# Side-chain changes in a nanobody directed at a streptococcal GTP cyclohydrolase

The site on this GTP cyclohydrolase from Streptococcaceae posed a mixed chemical problem: a binder had to cover aromatic and aliphatic side chains while accommodating nearby carboxylates and polar backbone groups. All structures and binding outcomes described here came from computation, and none was measured.

Target sequence: MAFEQTNGRYASFGVVTSLPGEVIDSFWYVIDHYLKGVIPLKSVIRFSIKNRRGKITLVFSQEGYKNVLAVDLSSRFDPFYPSTILVMDKQGKETITLPDEVTLL

Starting nanobody (VHH): EVQLVESGGGLVQPGGSLRLSCAASGYTFSINVMGWYRQAPGKGREFVAAINRGGGTLYADSVKGRFTISRDNSKNTVYLQMNSLRAEDTAVYYCAAQTEDDPYKAYWGQGTQVTVSS

Computed backbone of the complex, before any changes:
Amino acid sequence: MAFEQTNGRYASFGVVTSLPGEVIDSFWYVIDHYLKGVIPLKSVIRFSIKNRRGKITLVFSQEGYKNVLAVDLSSRFDPFYPSTILVMDKQGKETITLPDEVTLL
Amino acid sequence: EVQLVESGGGLVQPGGSLRLSCAASGYTFSINVMGWYRQAPGKGREFVAAINRGGGTLYADSVKGRFTISRDNSKNTVYLQMNSLRAEDTAVYYCAAQTEDDPYKAYWGQGTQVTVSS
Repeated sequence: MAFEQTNGRYASFGVVTSLPGEVIDSFWYVIDHYLKGVIPLKSVIRFSIKNRRGKITLVFSQEGYKNVLAVDLSSRFDPFYPSTILVMDKQGKETITLPDEVTLL
Repeated sequence: EVQLVESGGGLVQPGGSLRLSCAASGYTFSINVMGWYRQAPGKGREFVAAINRGGGTLYADSVKGRFTISRDNSKNTVYLQMNSLRAEDTAVYYCAAQTEDDPYKAYWGQGTQVTVSS
């Protein structure tokens, strides 16, 4: 299972230039407190950033898992935020990235 | 502290070309990715292009085939060659960079104006 042993946490260029640090930290909070140890996580997991009454809702999904998990944040939604975020674990190197940033990683 | 200085903006006719430059200084760690955003009046900031140290590139769909990003690692300078310019390319163009030492910080330039007008 992925995300079991964290050796470092990183954000891609597109993530650091498009999301504030508190929103980036919220992804790690959701992984650590809602997902890790509860759901058998794969090495690539997906979040959608949704608007719910002006605040962010993070919607988790991954391949082969039919249920979704939604977590409401206190952070304000911004329509210029990316709509889709990937989080990848490569042997403990955990990276938040945009779907089309593979060529930059 | 990392500083980014853009240059090369100006007024150009539709179909024309401009080359933007962005020079980085004050870094104590390697600069991983450099790139360009643009912002037109009354609009949000829009991604344009980025390049990593190894030469991997990413472009916004709206500029593919017209814009080329390149990088001189010995000078830590990124370039944006803009060809076949259109009125909708009019914006302030901002350079941005990510260093290896801080995974949550981006550095930004002050911007350079590009105006495409007949």

Residues were numbered sequentially along each chain, without an antibody numbering scheme. Each trial made one change to the reference, the best design up to that point.

## Trial 1: L58F

Binder Leu58, in CDR2, packed against target Asp100, Glu101 and Leu104. Variant L58F behaved as a severely compromised binder in the prediction. No reliable complex emerged, possibly because a rigid ring fitted poorly where leucine had been.

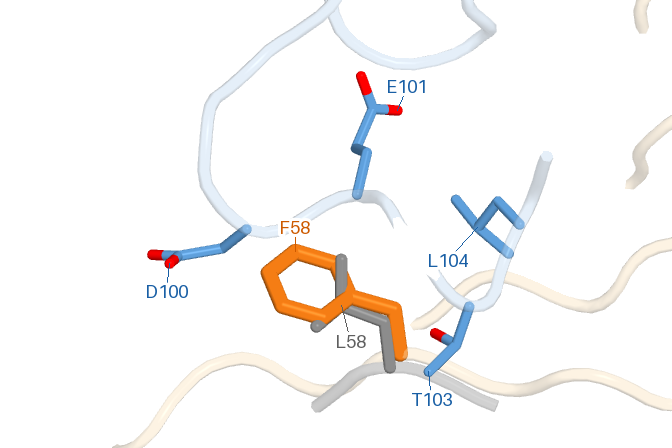
L58F near target Asp100, Glu101, Thr103 and Leu104, with the old side chain gray, the new one orange and target residues blue. Throughout, dashed lines are the polar contacts of just the one model drawn; the text follows the consensus of the predictions, so the two can differ.

## Trial 2: P103Q

Binder Pro103, in CDR3, rested against target Tyr10. The P103Q variant brought no predicted gain or loss and was not retained. Glutamine made no persistent target contact, and the hydrogen bonds from binder Asn52 and Thr57 to target Thr103 disappeared, suggesting that these interactions were dispensable.

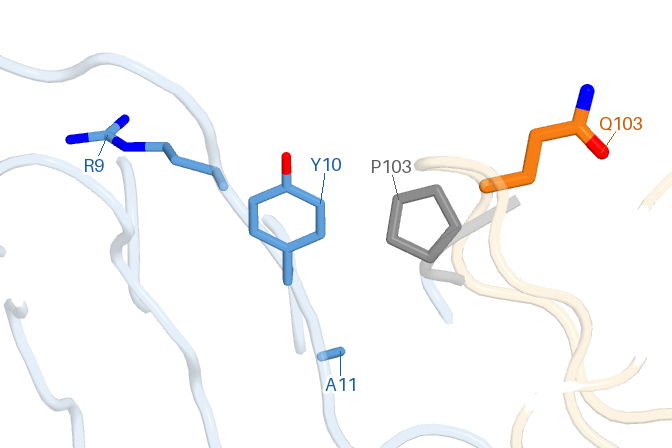
P103Q with target Arg9, Tyr10 and Ala11.

## Trial 3: G35D

Binder Gly35, in CDR1, only grazed target Phe13. G35D made predicted binding much weaker. The nanobody could not be placed with confidence; a carboxylate beside the aromatic ring may have lacked both room and hydration.

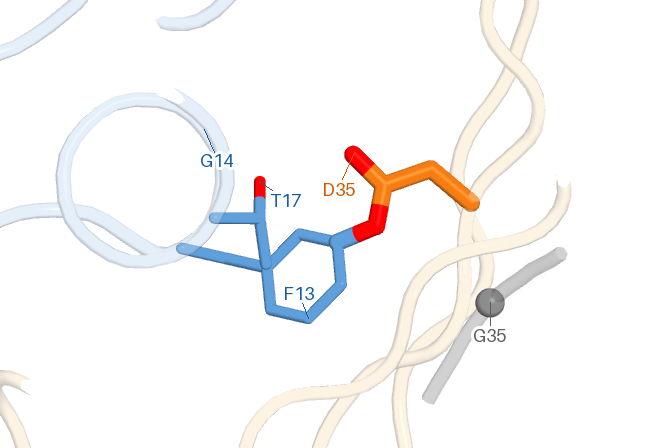
G35D with target Phe13, Gly14 and Thr17.

## Trial 4: L58Y

L58Y put tyrosine in place of the binder leucine lying against target Asp100, Glu101 and Leu104. The computed effect was a probable major impairment. As with phenylalanine, no dependable binding geometry emerged, so a hydroxyl apparently did not make a ring acceptable here.

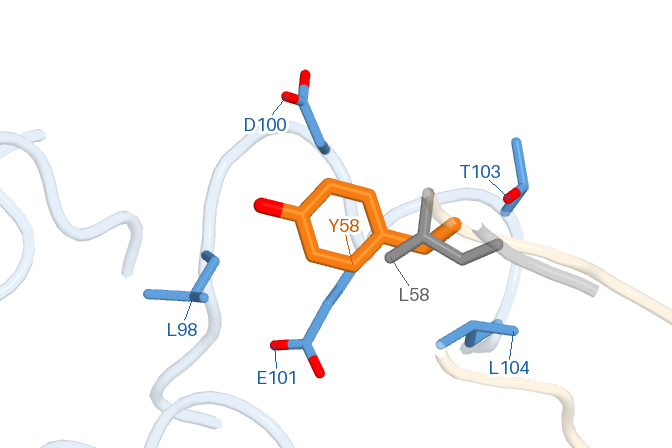
L58Y with target Leu98, Asp100, Glu101, Thr103 and Leu104.

## Trial 5: K105T

Binder Lys105, in CDR3, had marginal contact with target Val16. Variant K105T was predicted to bind about as well as the reference, and lysine stayed. Threonine was equally peripheral, suggesting that the positive charge contributed little.

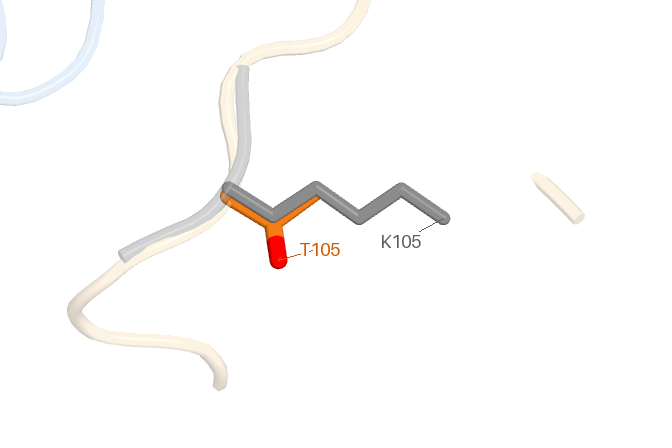
K105T, with no target residue near enough to be drawn.

## Trial 6: V33L

Binder Val33, in CDR1, packed against target Phe13. The V33L variant was predicted to bind far worse and was dropped. Its placement was uncertain, leaving no contacts to explain why this modest enlargement cost so much.

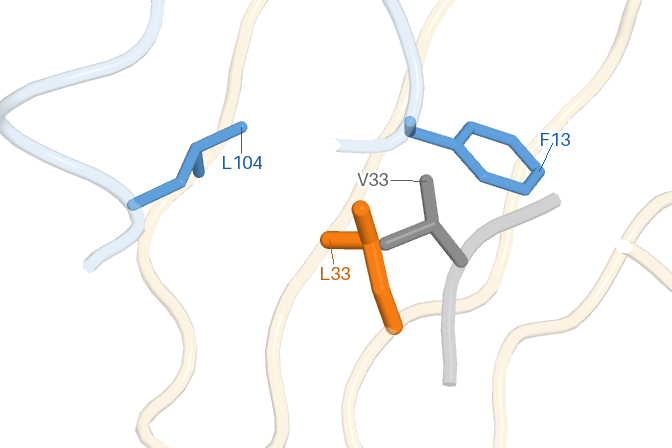
V33L with target Phe13 and Leu104.

## Trial 7: V33E

V33E introduced a carboxylate at the same binder position beside target Phe13. The change made predicted binding stronger, and the variant became the reference. Glu33 still packed on the ring, presumably through its methylene groups, but lay near the like charge of target Glu101. Binder Tyr37 lost contact with Phe13, and the hydrogen bonds to target Thr103 disappeared. These contacts did not explain the gain.

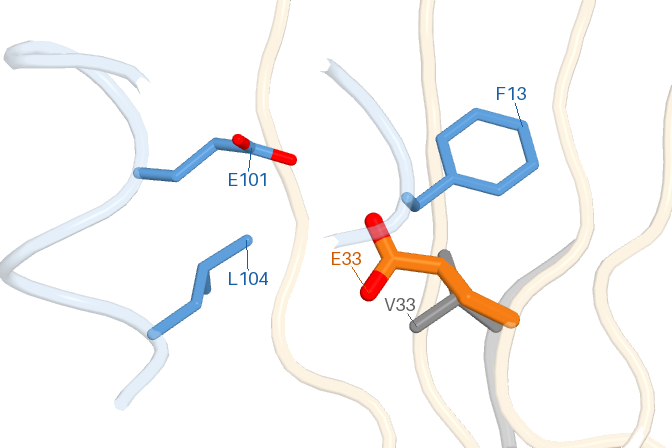
V33E with target Phe13, Glu101 and Leu104.

## Trial 8: E33I

E33I replaced the binder glutamate that touched target Phe13 and approached Glu101. The model indicated a probable large impairment. Yet isoleucine kept the Phe13 contact and removed the charge pairing, while binder Tyr37 and Pro103 regained target Phe13 and Tyr10, respectively. Hydrophobic contact alone evidently did not account for the preference at this position.

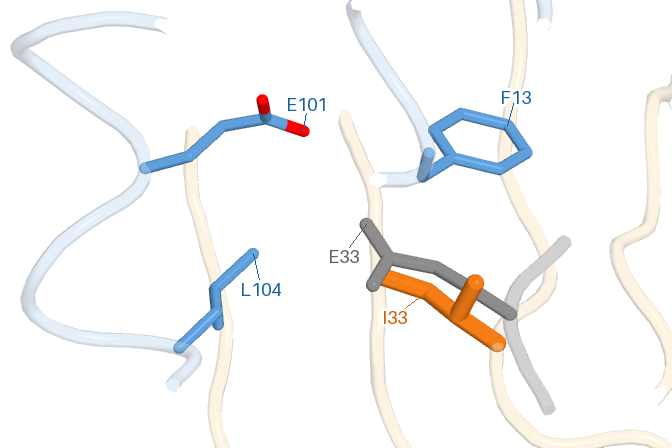
E33I with target Phe13, Glu101 and Leu104.

## Trial 9: Y104L

Binder Tyr104, in CDR3, packed against target Ala11 and Ile24 and hydrogen-bonded to Trp28. Variant Y104L behaved in the model as a binder equivalent to the reference, which kept its tyrosine. Leucine retained only the Ala11 contact, implying that the others were not essential in this design.

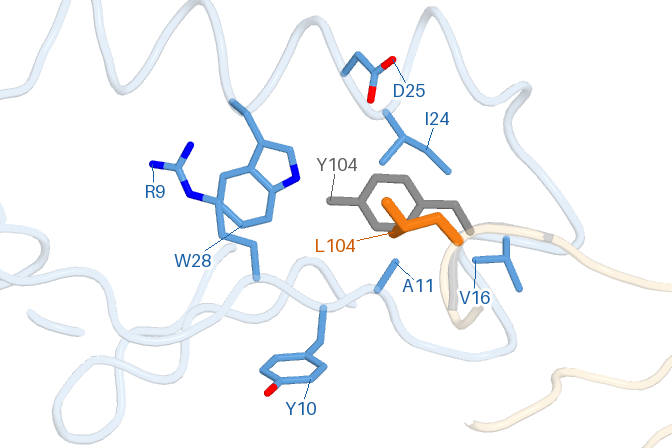
Y104L with target Arg9, Tyr10, Ala11, Val16, Ile24, Asp25 and Trp28.

## Trial 10: A50Y

Binder Ala50, in CDR2, packed against target Phe13. The A50Y variant was expected to bind far worse and was discarded. Tyrosine touched target Phe13, Glu101 and Leu104 and hydrogen-bonded to Glu101, while binder Pro103 regained target Tyr10. The added contacts left the loss unexplained, although accommodating the ring may have strained the interface.

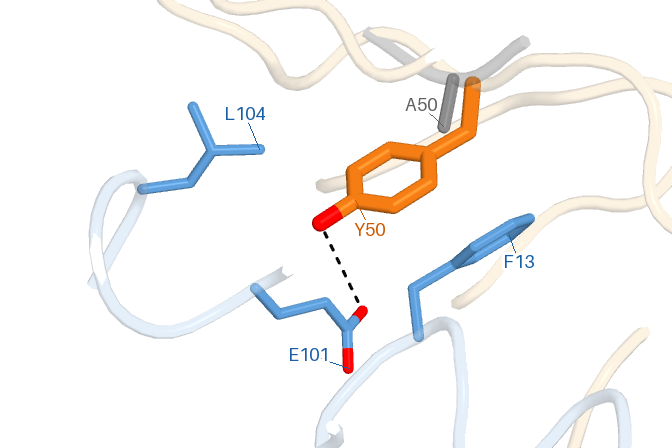
A50Y with target Phe13, Glu101 and Leu104.

## Trial 11: L58V

In the reference now carrying Glu33, binder Leu58 packed against target Asp100. Shortening it through L58V made computed binding much weaker, and no credible complex was obtained. Since both larger rings and a smaller branched residue had fared poorly, the position probably depended on leucine's reach and shape.

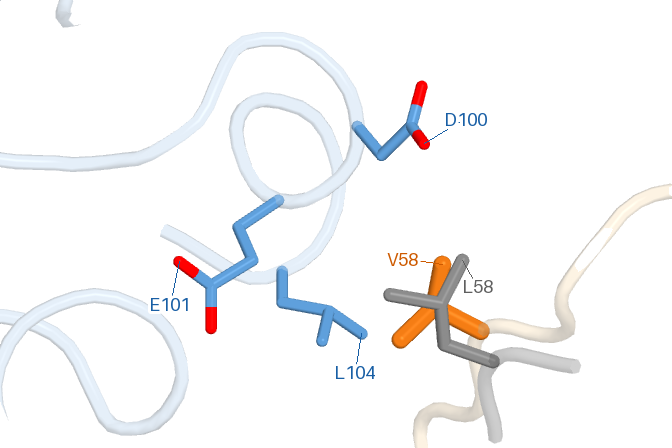
L58V with target Asp100, Glu101 and Leu104.

## Trial 12: E33Y

E33Y placed a ring where binder Glu33 met target Phe13, close to Glu101. The predicted result was a probable severe impairment. Tyrosine packed against target Phe13 and Leu104, and the binder's Tyr37 and Pro103 contacts returned as they had with isoleucine. Again, extra packing did not account for the outcome.

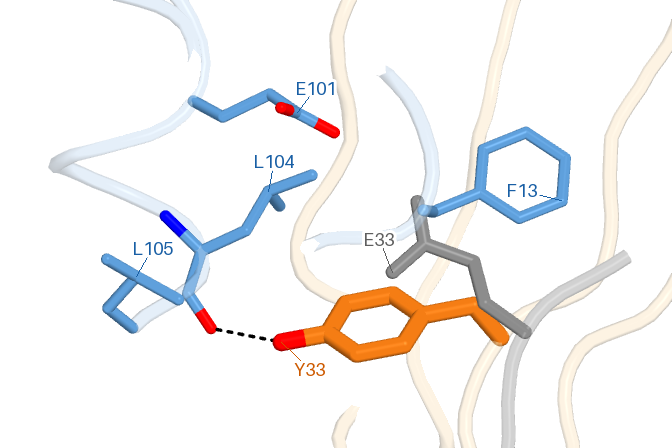
E33Y with target Phe13, Glu101, Leu104 and Leu105.

## Trial 13: A50E

A50E lengthened and charged the small binder side chain resting on target Phe13. The variant behaved as an improved binder in the prediction and became the reference. Glu50 packed against target Phe13, Glu101 and Leu104, despite sharing Glu101's charge, and binder Tyr37 and Pro103 regained target Phe13 and Tyr10. Tyrosine had reached the same three residues, so glutamate's slimmer, flexible chain may have fitted better. Any benefit from the charge itself remained unexplained.

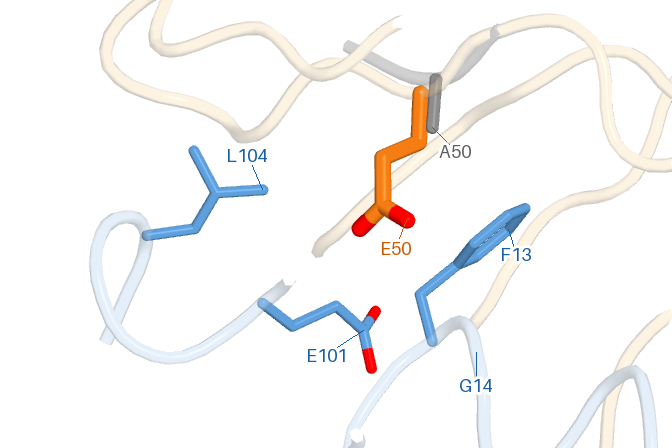
A50E with target Phe13, Gly14, Glu101 and Leu104.

## Trial 14: A106R

Binder Ala106, in CDR3, lay against target Val16 and Thr17. The A106R variant was computed to bind far worse and was rejected. It had no well-defined bound position, plausibly because a long, charged side chain could not fit against this helical surface.

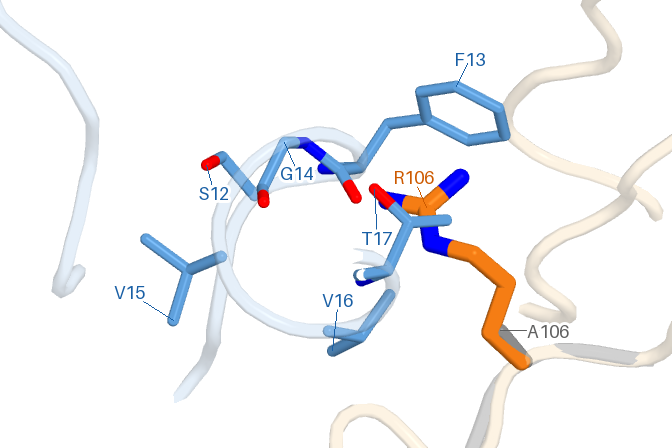
A106R laid onto the earlier design's pose, with target Ser12, Phe13, Gly14, Val15, Val16 and Thr17.

## Trial 15: K105F

K105F replaced the binder lysine that just brushed target Val16. It made predicted binding much weaker and left the arrangement of the complex uncertain. With so little direct contact to lose, an effect on CDR3 conformation was one possible explanation.

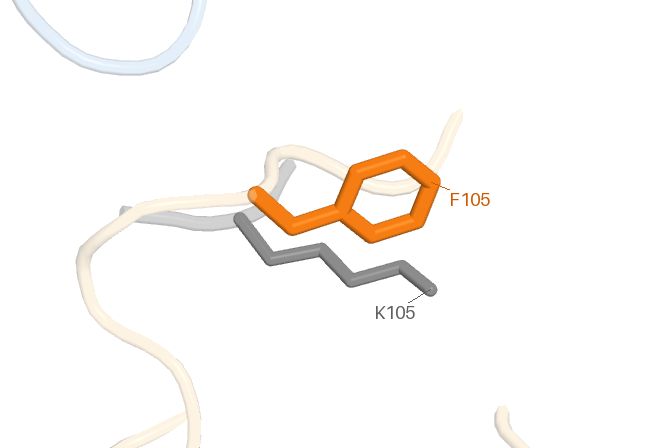
K105F laid onto the earlier design's pose, with no target residue near enough to be drawn.

## Trial 16: K105R

K105R exchanged the same binder lysine, at the fringe of target Val16, for another cation. The modelled result was probably neutral, and the reference stood. Arginine also made only marginal contact, consistent with a peripheral position that accepted polar residues.

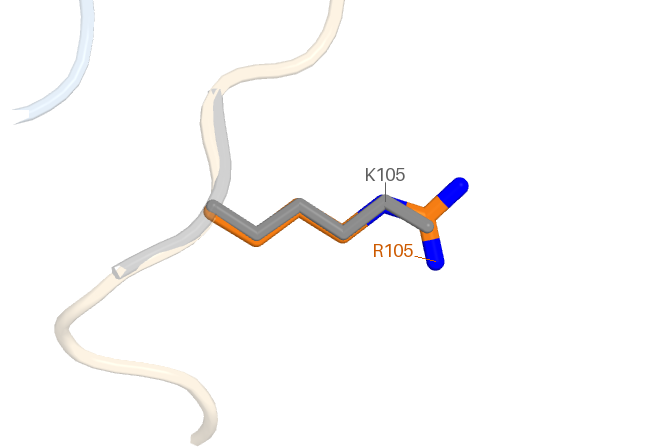
K105R, with no target residue near enough to be drawn.

## Trial 17: P103S

Binder Pro103 packed against target Tyr10 in the reference. Variant P103S was predicted to be an improved binder and was adopted. Serine touched target Tyr10 and Ala11 and hydrogen-bonded to the Ala11 backbone. Binder Tyr104 gained packing against target Arg9 and a hydrogen bond to its backbone, while binder Tyr37 lost target Phe13. Glutamine had given no gain in an earlier reference, so serine's small size and hydrogen bonding, beyond simple removal of proline, probably helped CDR3 settle against the target strand.

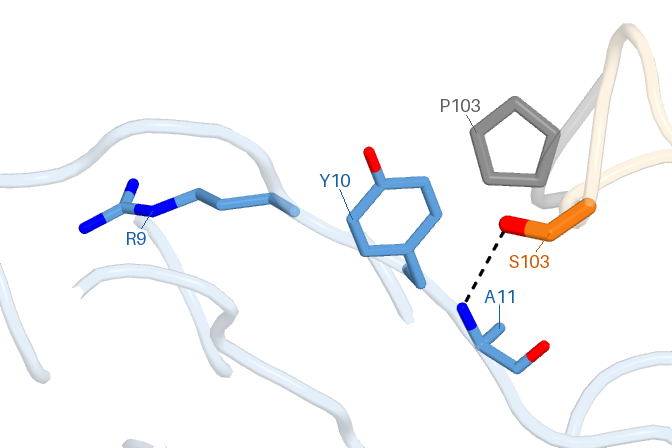
P103S with target Arg9, Tyr10 and Ala11.

## Final design: V33E/A50E/P103S

The best design carried V33E/A50E/P103S. It was predicted to bind far better than the starting nanobody, and its interface was modelled with confidence.

Final sequence: EVQLVESGGGLVQPGGSLRLSCAASGYTFSINEMGWYRQAPGKGREFVAEINRGGGTLYADSVKGRFTISRDNSKNTVYLQMNSLRAEDTAVYYCAAQTEDDSYKAYWGQGTQVTVSS

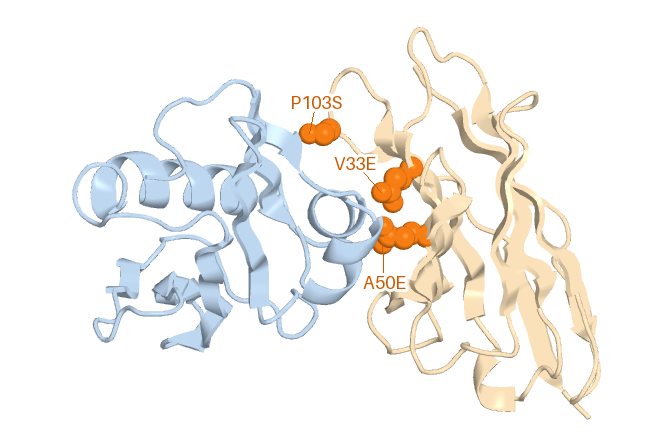
The whole final complex, with the target pale blue, the binder pale orange and side chains that differ from the start as orange spheres.

## What the predictions favored

Target Phe13 was the center of the modelled interface, covered by binder Glu33, Glu50, Ala96 and Gln98. The predictions favored glutamate at binder positions 33 and 50, despite nearby target Glu101. They also favored keeping leucine at binder position 58, against target Asp100 and Glu101, and the small binder residues Gly35 and Ala106, although each of those two was tested against only one charged replacement.

Along the target strand from Arg9 to Ala11, the preference was for backbone hydrogen bonding, supplied by binder Gln98, Tyr104 and a small, polar Ser103. Binder Tyr104 also reached target Ile24 and Trp28, though leucine had been tolerated there earlier. Binder framework residues Tyr37 and Trp108 covered target Thr17 and were never varied.

The predictions disfavored the aromatic residues tried at binder positions 33, 50, 58 and 105, leucine or isoleucine at 33, valine at 58, aspartate at 35 and arginine at 106. Overall, side-chain fit appeared to matter more than added hydrophobic bulk or additional contacts.